We began with a nanobody set against a bacterial DUF721 domain-containing protein, its CDR loops and part of its framework resting on the target's helices.

The target sequence was: MRSLRELLERAAPPGVLEAARVLQAWEKVAGEDGLRADAEYRSGRLVLSASTSADAQELALRSESLRRRVNQHLGAEVVRELRVRSGTAR

The starting nanobody was: QVQLVESGGGLAQAGGSLRLSCAASGRDLSLYLTAWFRQPPGKEREFVAAGTANNRNPYYADSVKGRFTISRDNAKNTVYLQMNSLKPEDTAVYYCAALESILSPSRDDLGYWGQGTQVTVSS

The two are predicted to dock like this:
Amino acid sequence: MRSLRELLERAAPPGVLEAARVLQAWEKVAGEDGLRADAEYRSGRLVLSASTSADAQELALRSESLRRRVNQHLGAEVVRELRVRSGTAR
Amino acid sequence: QVQLVESGGGLAQAGGSLRLSCAASGRDLSLYLTAWFRQPPGKEREFVAAGTANNRNPYYADSVKGRFTISRDNAKNTVYLQMNSLKPEDTAVYYCAALESILSPSRDDLGYWGQGTQVTVSS
């Protein structure tokens, strides 16, 4: 019987496992810093949505550091761009 | 150790709706990839939907996109599959699954499956 990982690799749309890995890594980085933001990921782009403009500005100032730390947890340069918006992500 | 229990299956008419639930016990699913698979009669288990810790990054098989919605309620440690506009080809045993440690890729990753719930859609 194939493992769940193997089934996801073979049967799920491309990028499902990559997105799950990136979002788990983000949750780890966010937890280390006490940050709260909704996250979405597709094809190398991680988008963070903060509830206020002030929170979004702080995240944006730290965006390169956050991107690097997420990639450190992943062991590779998976996230190529980190974007920040204020409000609910679409 | 995580135990997954599906519920909400049954008989529906074409065009109808069902909501499947997957209650988890043992551990909080907050960092798990959760997924729904289905096995139609005489066919291999196929992917339906997947979601992560929040409700913002769902993935769907093309055959269910626009009709099914995966979601979760973290307070209840429960994942849902809302199934609308049901078709006879949606008839299958539906399985909930969770993958624990995706950051440490290994062939022995801890994946968990429920026992399945039957969905039958009559024409």

Numbering runs sequentially along each chain, not by an antibody scheme. The binder's framework residues F37, F47 and W113 covered a hydrophobic stretch from target L4 to P13. CDR1 and CDR2 lay along the helix spanning target V16 to K28, and CDR2 also reached the strand from D38 to Y41. CDR3 met target L4 and R5 at one spot and the helix face around R21 and Q24 at another.

All structures were computer-generated, and the binding effects were predicted from them, not measured. Each design was built on, and compared with, the best one so far, which I'll call the baseline.

We start with Y59I/D109E, where predicted binding went sharply downward. In CDR2, Y59 had rested against target G15, V16 and A19, while D109 in CDR3 formed a salt bridge with target R5. The variant could not be placed with confidence, so there were no new contacts to interpret, and neither mutation could be singled out.

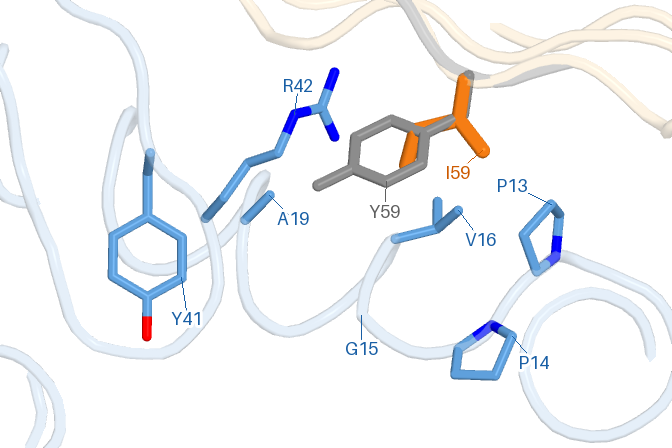
Y59I is laid onto the earlier pose near target G15, V16 and A19, with the old side chain gray, the new one orange and target residues blue. Each close-up shows one of several predicted models, with close polar atoms joined by dashes; the text counts only contacts that most of the models share.

With G111A, predicted affinity diminished relative to the baseline. This CDR3 glycine had only grazed target L4, and alanine packed against it. The added contact doesn't explain the loss; perhaps the loop needed the backbone freedom of glycine.

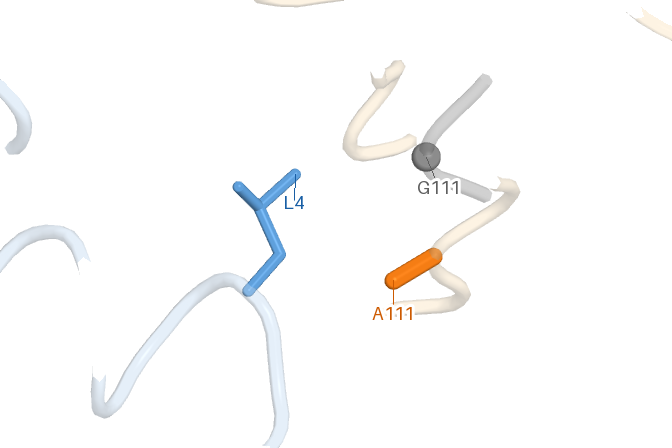
G111A is shown beside target L4.

The L99F variant was predicted to bind worse. L99 in CDR3 had sat against target L4, and phenylalanine extended that contact to R5 and L17. Meanwhile, binder T52 lost target A20 and binder Y59 lost G15, suggesting that the ring made room for itself at the expense of CDR2.

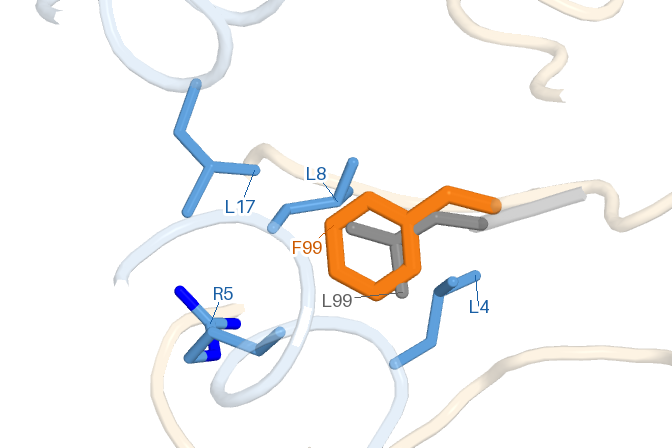
L99F is shown among target L4, R5, L8 and L17.

Against this target, L103E was a worse predicted binder than the baseline. The CDR3 leucine had lain across target R21, Q24 and A25. Glutamate exchanged that packing for a salt bridge with K28, and binder D109 lost its bridge to target R5. An exposed charge pair was apparently a poor substitute for nonpolar cover on the helix.

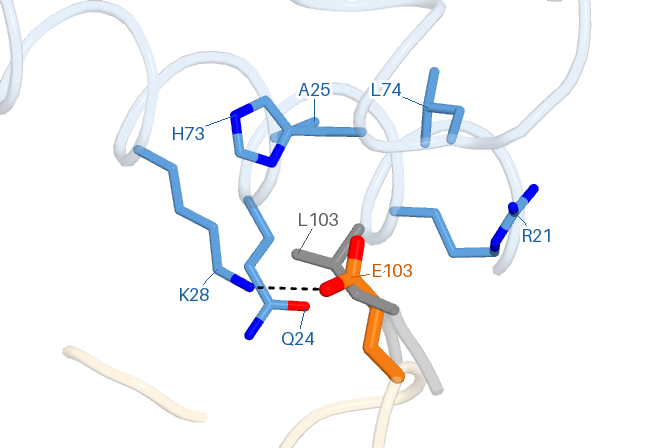
L103E is shown with target R21, Q24, A25 and K28.

Through T52S/Y59K, the modelled interaction was undermined. In CDR2, T52 had touched target A20 and L23, whereas serine, a methyl group shorter, made no lasting contact. Lysine at 59 kept target V16 and reached P13, but gave up G15 and A19. Binder N57 also lost its hydrogen bond to the target's Y41 backbone, so the pair may have loosened the whole loop.

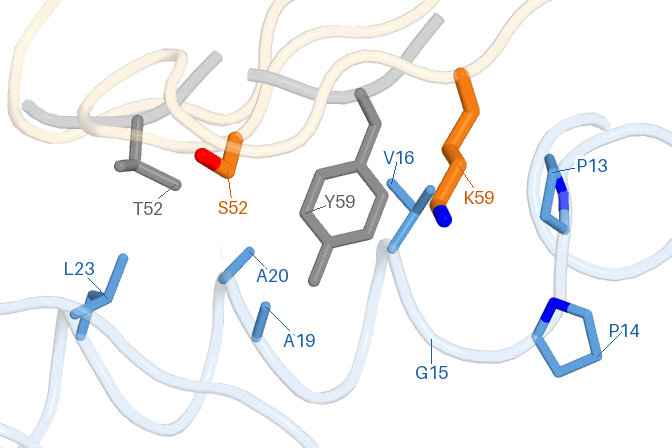
T52S/Y59K is shown with target P13, V16, A19, A20 and L23.

For L29T/Y32P, the direction of predicted binding was upward, and this became the baseline. Both positions lie in CDR1. Residue 29 had no steady hold on the target before or after. Proline settled against target Q24, which tyrosine had only brushed, although binder L31 lost its backbone hydrogen bond to that residue. Proline may have stiffened the loop in a useful shape, but neither mutation was tested alone.

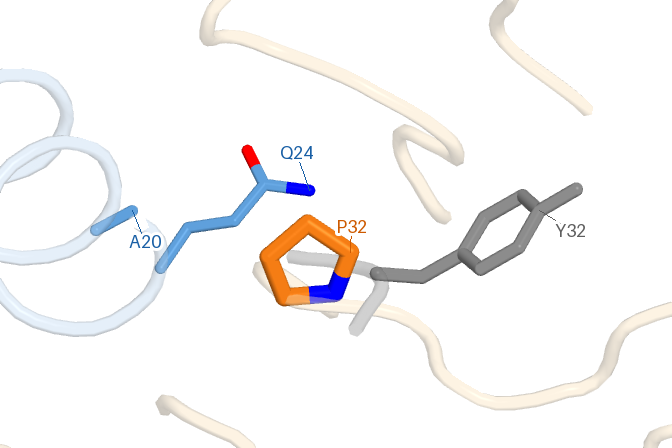
Y32P is shown beside target A20 and Q24.

With I102T/L103M, predicted affinity was roughly retained, and the baseline stayed. In CDR3, I102 had packed against target A20 and R21, its backbone hydrogen bonding to R21 and Q24; threonine merely skimmed Q24. Methionine at 103 kept the leucine's packing on target Q24, A25 and K28 and traded R21 for H73. The contacts don't explain why the losses cost so little.

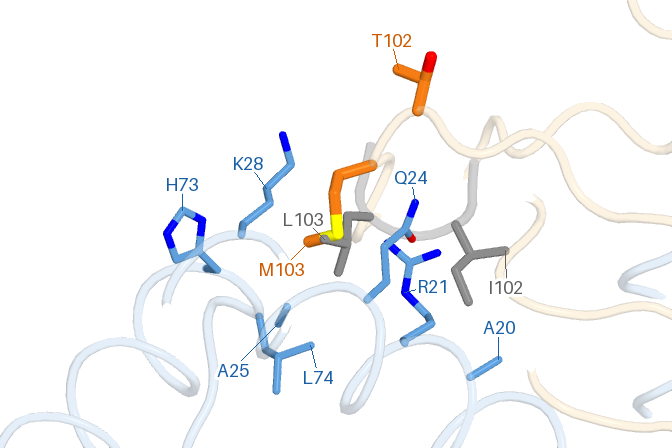
I102T/L103M is shown with target A20, R21, Q24, K28 and H73.

The A35L/N54K variant bound worse, by prediction. Leucine at 35 in CDR1 pressed on target L8, which alanine had scarcely reached, but binder F37 and F47 both lost that residue. In CDR2, N54 had hydrogen bonded to the target's A39 backbone, while lysine only brushed E27 and D38. Crowding around L8, the missing bond, or both could have been responsible.

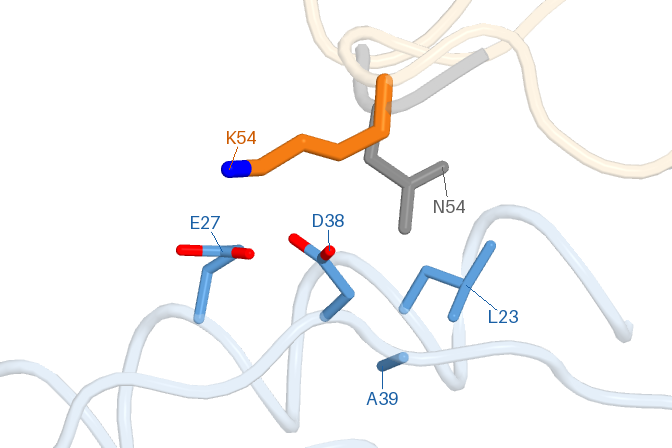
N54K is shown with target E27, D38 and A39.

As for L33Y/L103Y, it was a far worse predicted binder than the baseline. Tyrosine at 33 in CDR1 still met target V16 and A20, and tyrosine at 103 kept the leucine's contacts while adding H73. Elsewhere, binder Y59 lost target P13, and the I102 backbone lost its bond to target R21. The rings may have strained the fit, though these modest changes hardly account for so large a drop.

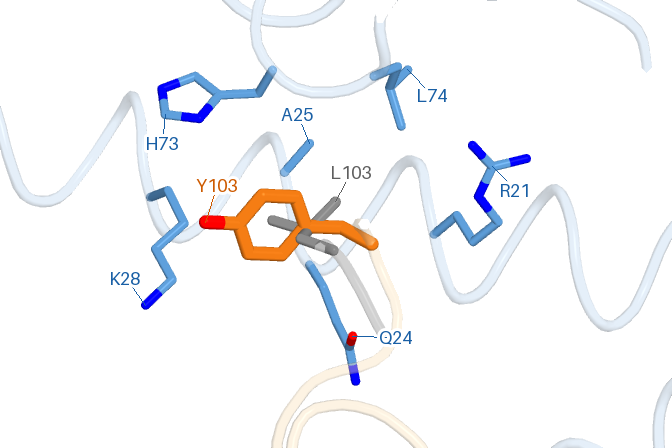
L103Y is shown with target R21, Q24, A25, K28 and H73.

Owing to A50Y/I102E, the computed interaction weakened. A50 in CDR2 had lightly touched target V16; tyrosine packed against A12 and V16, while binder L33 and F47 lost contacts in that same patch. Glutamate at 102 abandoned the isoleucine's packing and backbone bonds for a salt bridge with target K28. As with L103E, gaining that bridge did not bring a better design.

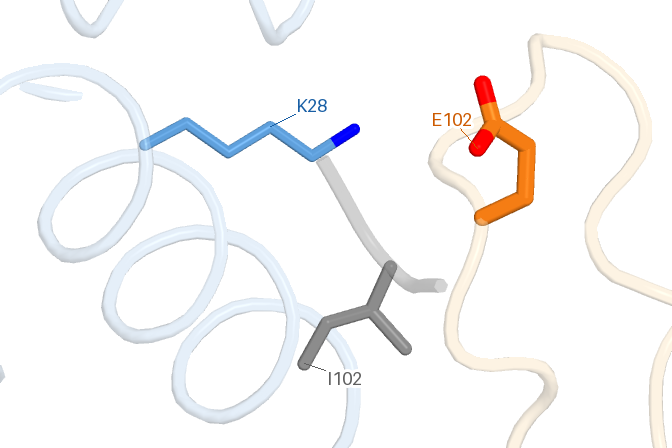
I102E is shown near target K28, with the old binder laid onto the new pose.

For A53S, predicted binding moved upward, and the mutation joined the baseline. Alanine at this CDR2 position had made no stable contact, whereas the serine hydroxyl hydrogen bonded to target E27. Binder L33 also picked up target L8 and L17, and T52 picked up A19. A small polar addition seems to have supplied a bond while letting its neighbours sit closer.

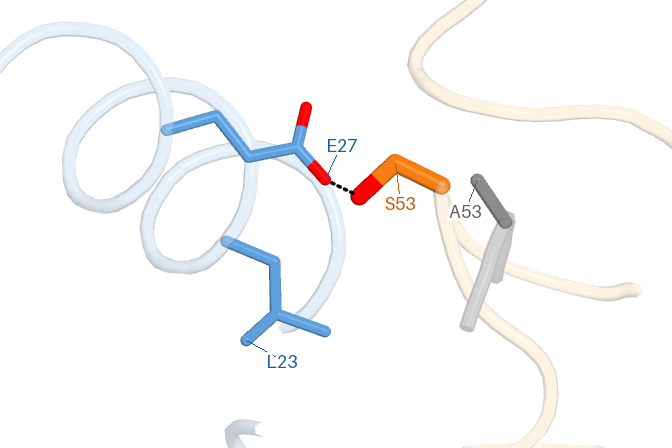
A53S is shown beside target L23 and E27.

With T52N/R56H, predicted affinity fell below the baseline. Asparagine at 52 kept target L23 but lost A19 and A20. In the same loop, R56 had formed salt bridges with target D38 and E40. Histidine, shorter and mostly neutral, still touched both and hydrogen bonded to D38, but formed neither bridge. Either loss could have mattered.

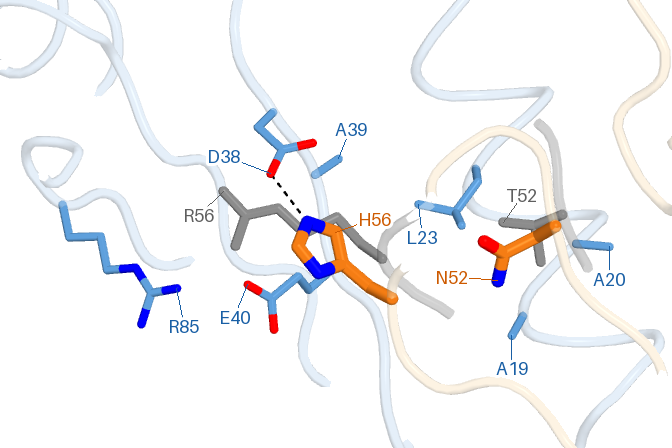
T52N/R56H is shown with target A19, A20, L23, D38 and E40.

The L33W variant was expected to bind far worse. Leucine had nestled among target L8, V16, L17 and A20. Tryptophan kept only V16 and A20, and binder T52 lost target A19 and A20. Together with the earlier design containing L33Y, this suggested a space too tight for a large aromatic ring.

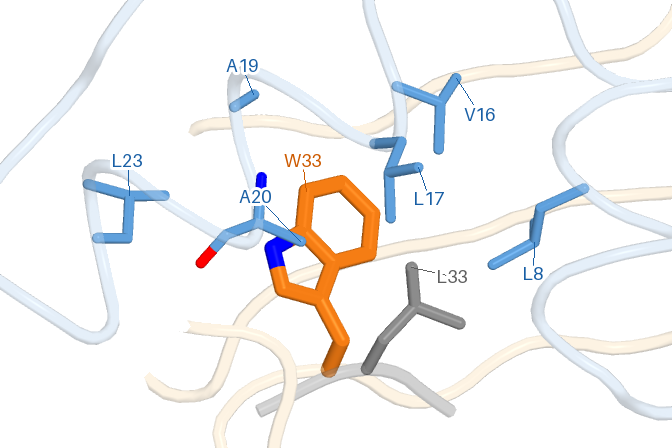
L33W is shown among target L8, V16, L17 and A20.

Against the target, S30N was about as good a predicted binder as the baseline, and it was not kept. Serine in CDR1 had no persistent contact, and asparagine just grazed target E27, as one might expect at the rim of an interface.

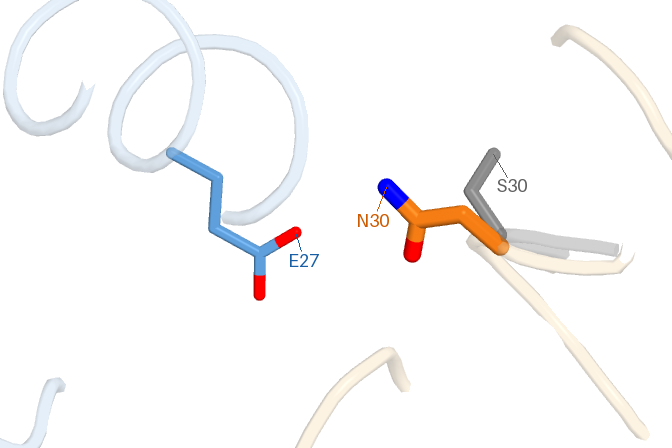
S30N is shown near target E27.

Through N57L/A97M, the modelled interaction was severely undermined. Leucine at 57 stayed beside the target strand, but lost target L23 and could not make the asparagine's hydrogen bond to the Y41 backbone. At the base of CDR3, A97 had touched target L4; methionine reached L8 too, while binder F37 lost target L4 and binder L33 lost L8 and L17. This resembled A35L/N54K, with a lost strand bond and possible crowding that could not be separated.

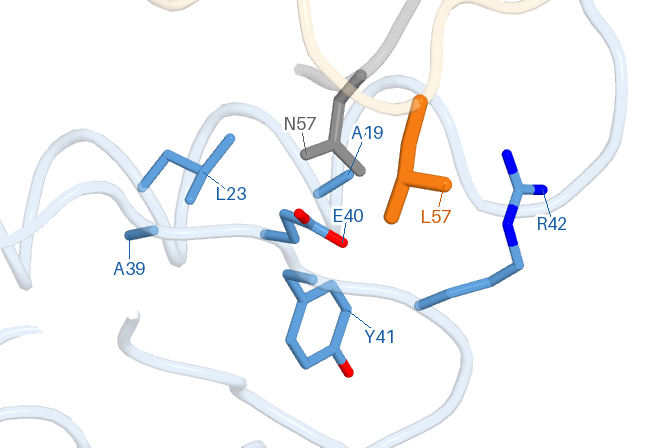
N57L is shown with target L23, E40 and Y41.

For D109T, predicted binding showed no real movement, and the baseline stood. The aspartate's salt bridge with target R5 gave way to a glancing touch from threonine. That bridge apparently contributed little, perhaps because water competes well for surface charges.

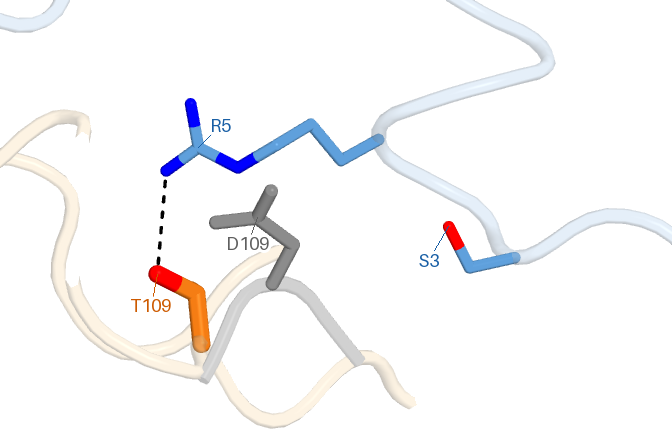
D109T is shown beside target S3 and R5.

With I102V, predicted affinity improved, giving a new baseline. Valine, one carbon smaller, kept the packing on target A20 and R21 and the backbone bonds to R21 and Q24, and now packed against Q24 as well. It may have let CDR3 fit the helix more snugly. The gain came even though binder D109 lost its bridge to target R5.

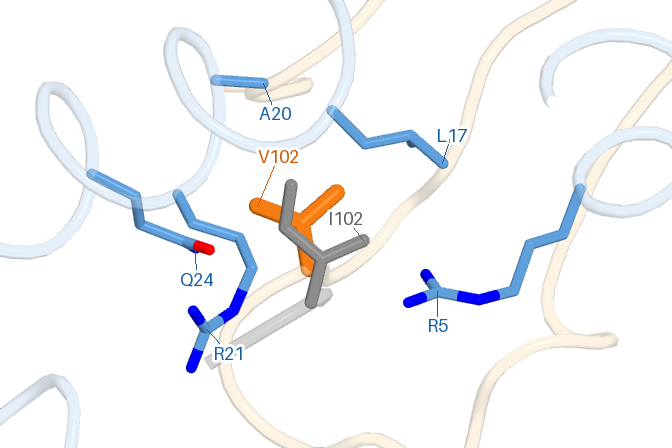
I102V is shown with target A20, R21 and Q24.

The S101D/L110Y variant was predicted to bind better, and both CDR3 mutations were kept. S101 had made only faint contact with target Q24; aspartate hydrogen bonded to it and made a backbone hydrogen bond to R5. L110 had lacked a steady partner, whereas tyrosine lay against target S3 and bonded backbone to backbone with L4. Those backbone bonds suggested that the loop had repositioned, though the credit belongs to the pair.

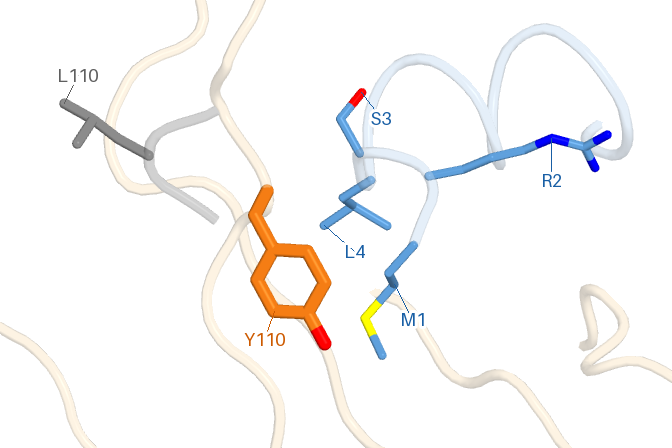
L110Y is shown with target M1, R2, S3 and L4, with the old binder laid onto the new pose.

That design, carrying L29T/Y32P/A53S/S101D/I102V/L110Y, was the best overall. It was predicted to bind far better than the start, and its interface was modelled with confidence.

Its sequence was: QVQLVESGGGLAQAGGSLRLSCAASGRDTSLPLTAWFRQPPGKEREFVAAGTSNNRNPYYADSVKGRFTISRDNAKNTVYLQMNSLKPEDTAVYYCAALEDVLSPSRDDYGYWGQGTQVTVSS

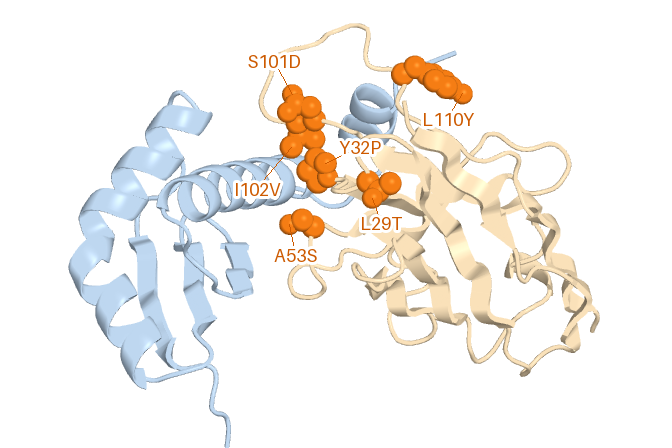
The whole final complex is shown with the target pale blue, the binder pale orange and the side chains that differ from the start as orange spheres.

So what did this target want? The predictions favored a hydrophobic cover over target L4, L7 and L8, supplied by binder F37, F47 and W113 with a small A97 and an aliphatic L99. On the next helix, they favored leucine at binder position 33, compact valine at 102 and a nonpolar residue at 103, with T52 and Y59 packing alongside.

Around that core, they favored well-placed hydrogen bonds, most clearly from binder S53 to target E27. The best design also kept N54 and N57 bonded to the target strand's backbone and a positive R56 by its acidic side chains, although these positions, like 52 and 59, changed only in double mutants. P32 and D101 at target Q24, and Y110 at the target's N-terminus, likewise arrived through double mutations.

The predictions argued against large rings at binder positions 33 and 99, against even alanine at 111 and, less certainly, against extra bulk at 35, 50 and 97. They also disfavored trading helix packing at 102 or 103 for a salt bridge with target K28. Positions 30 and 109 each tolerated a substitution, but within the packed core, the predictions favored side chains that fitted without displacing their neighbours.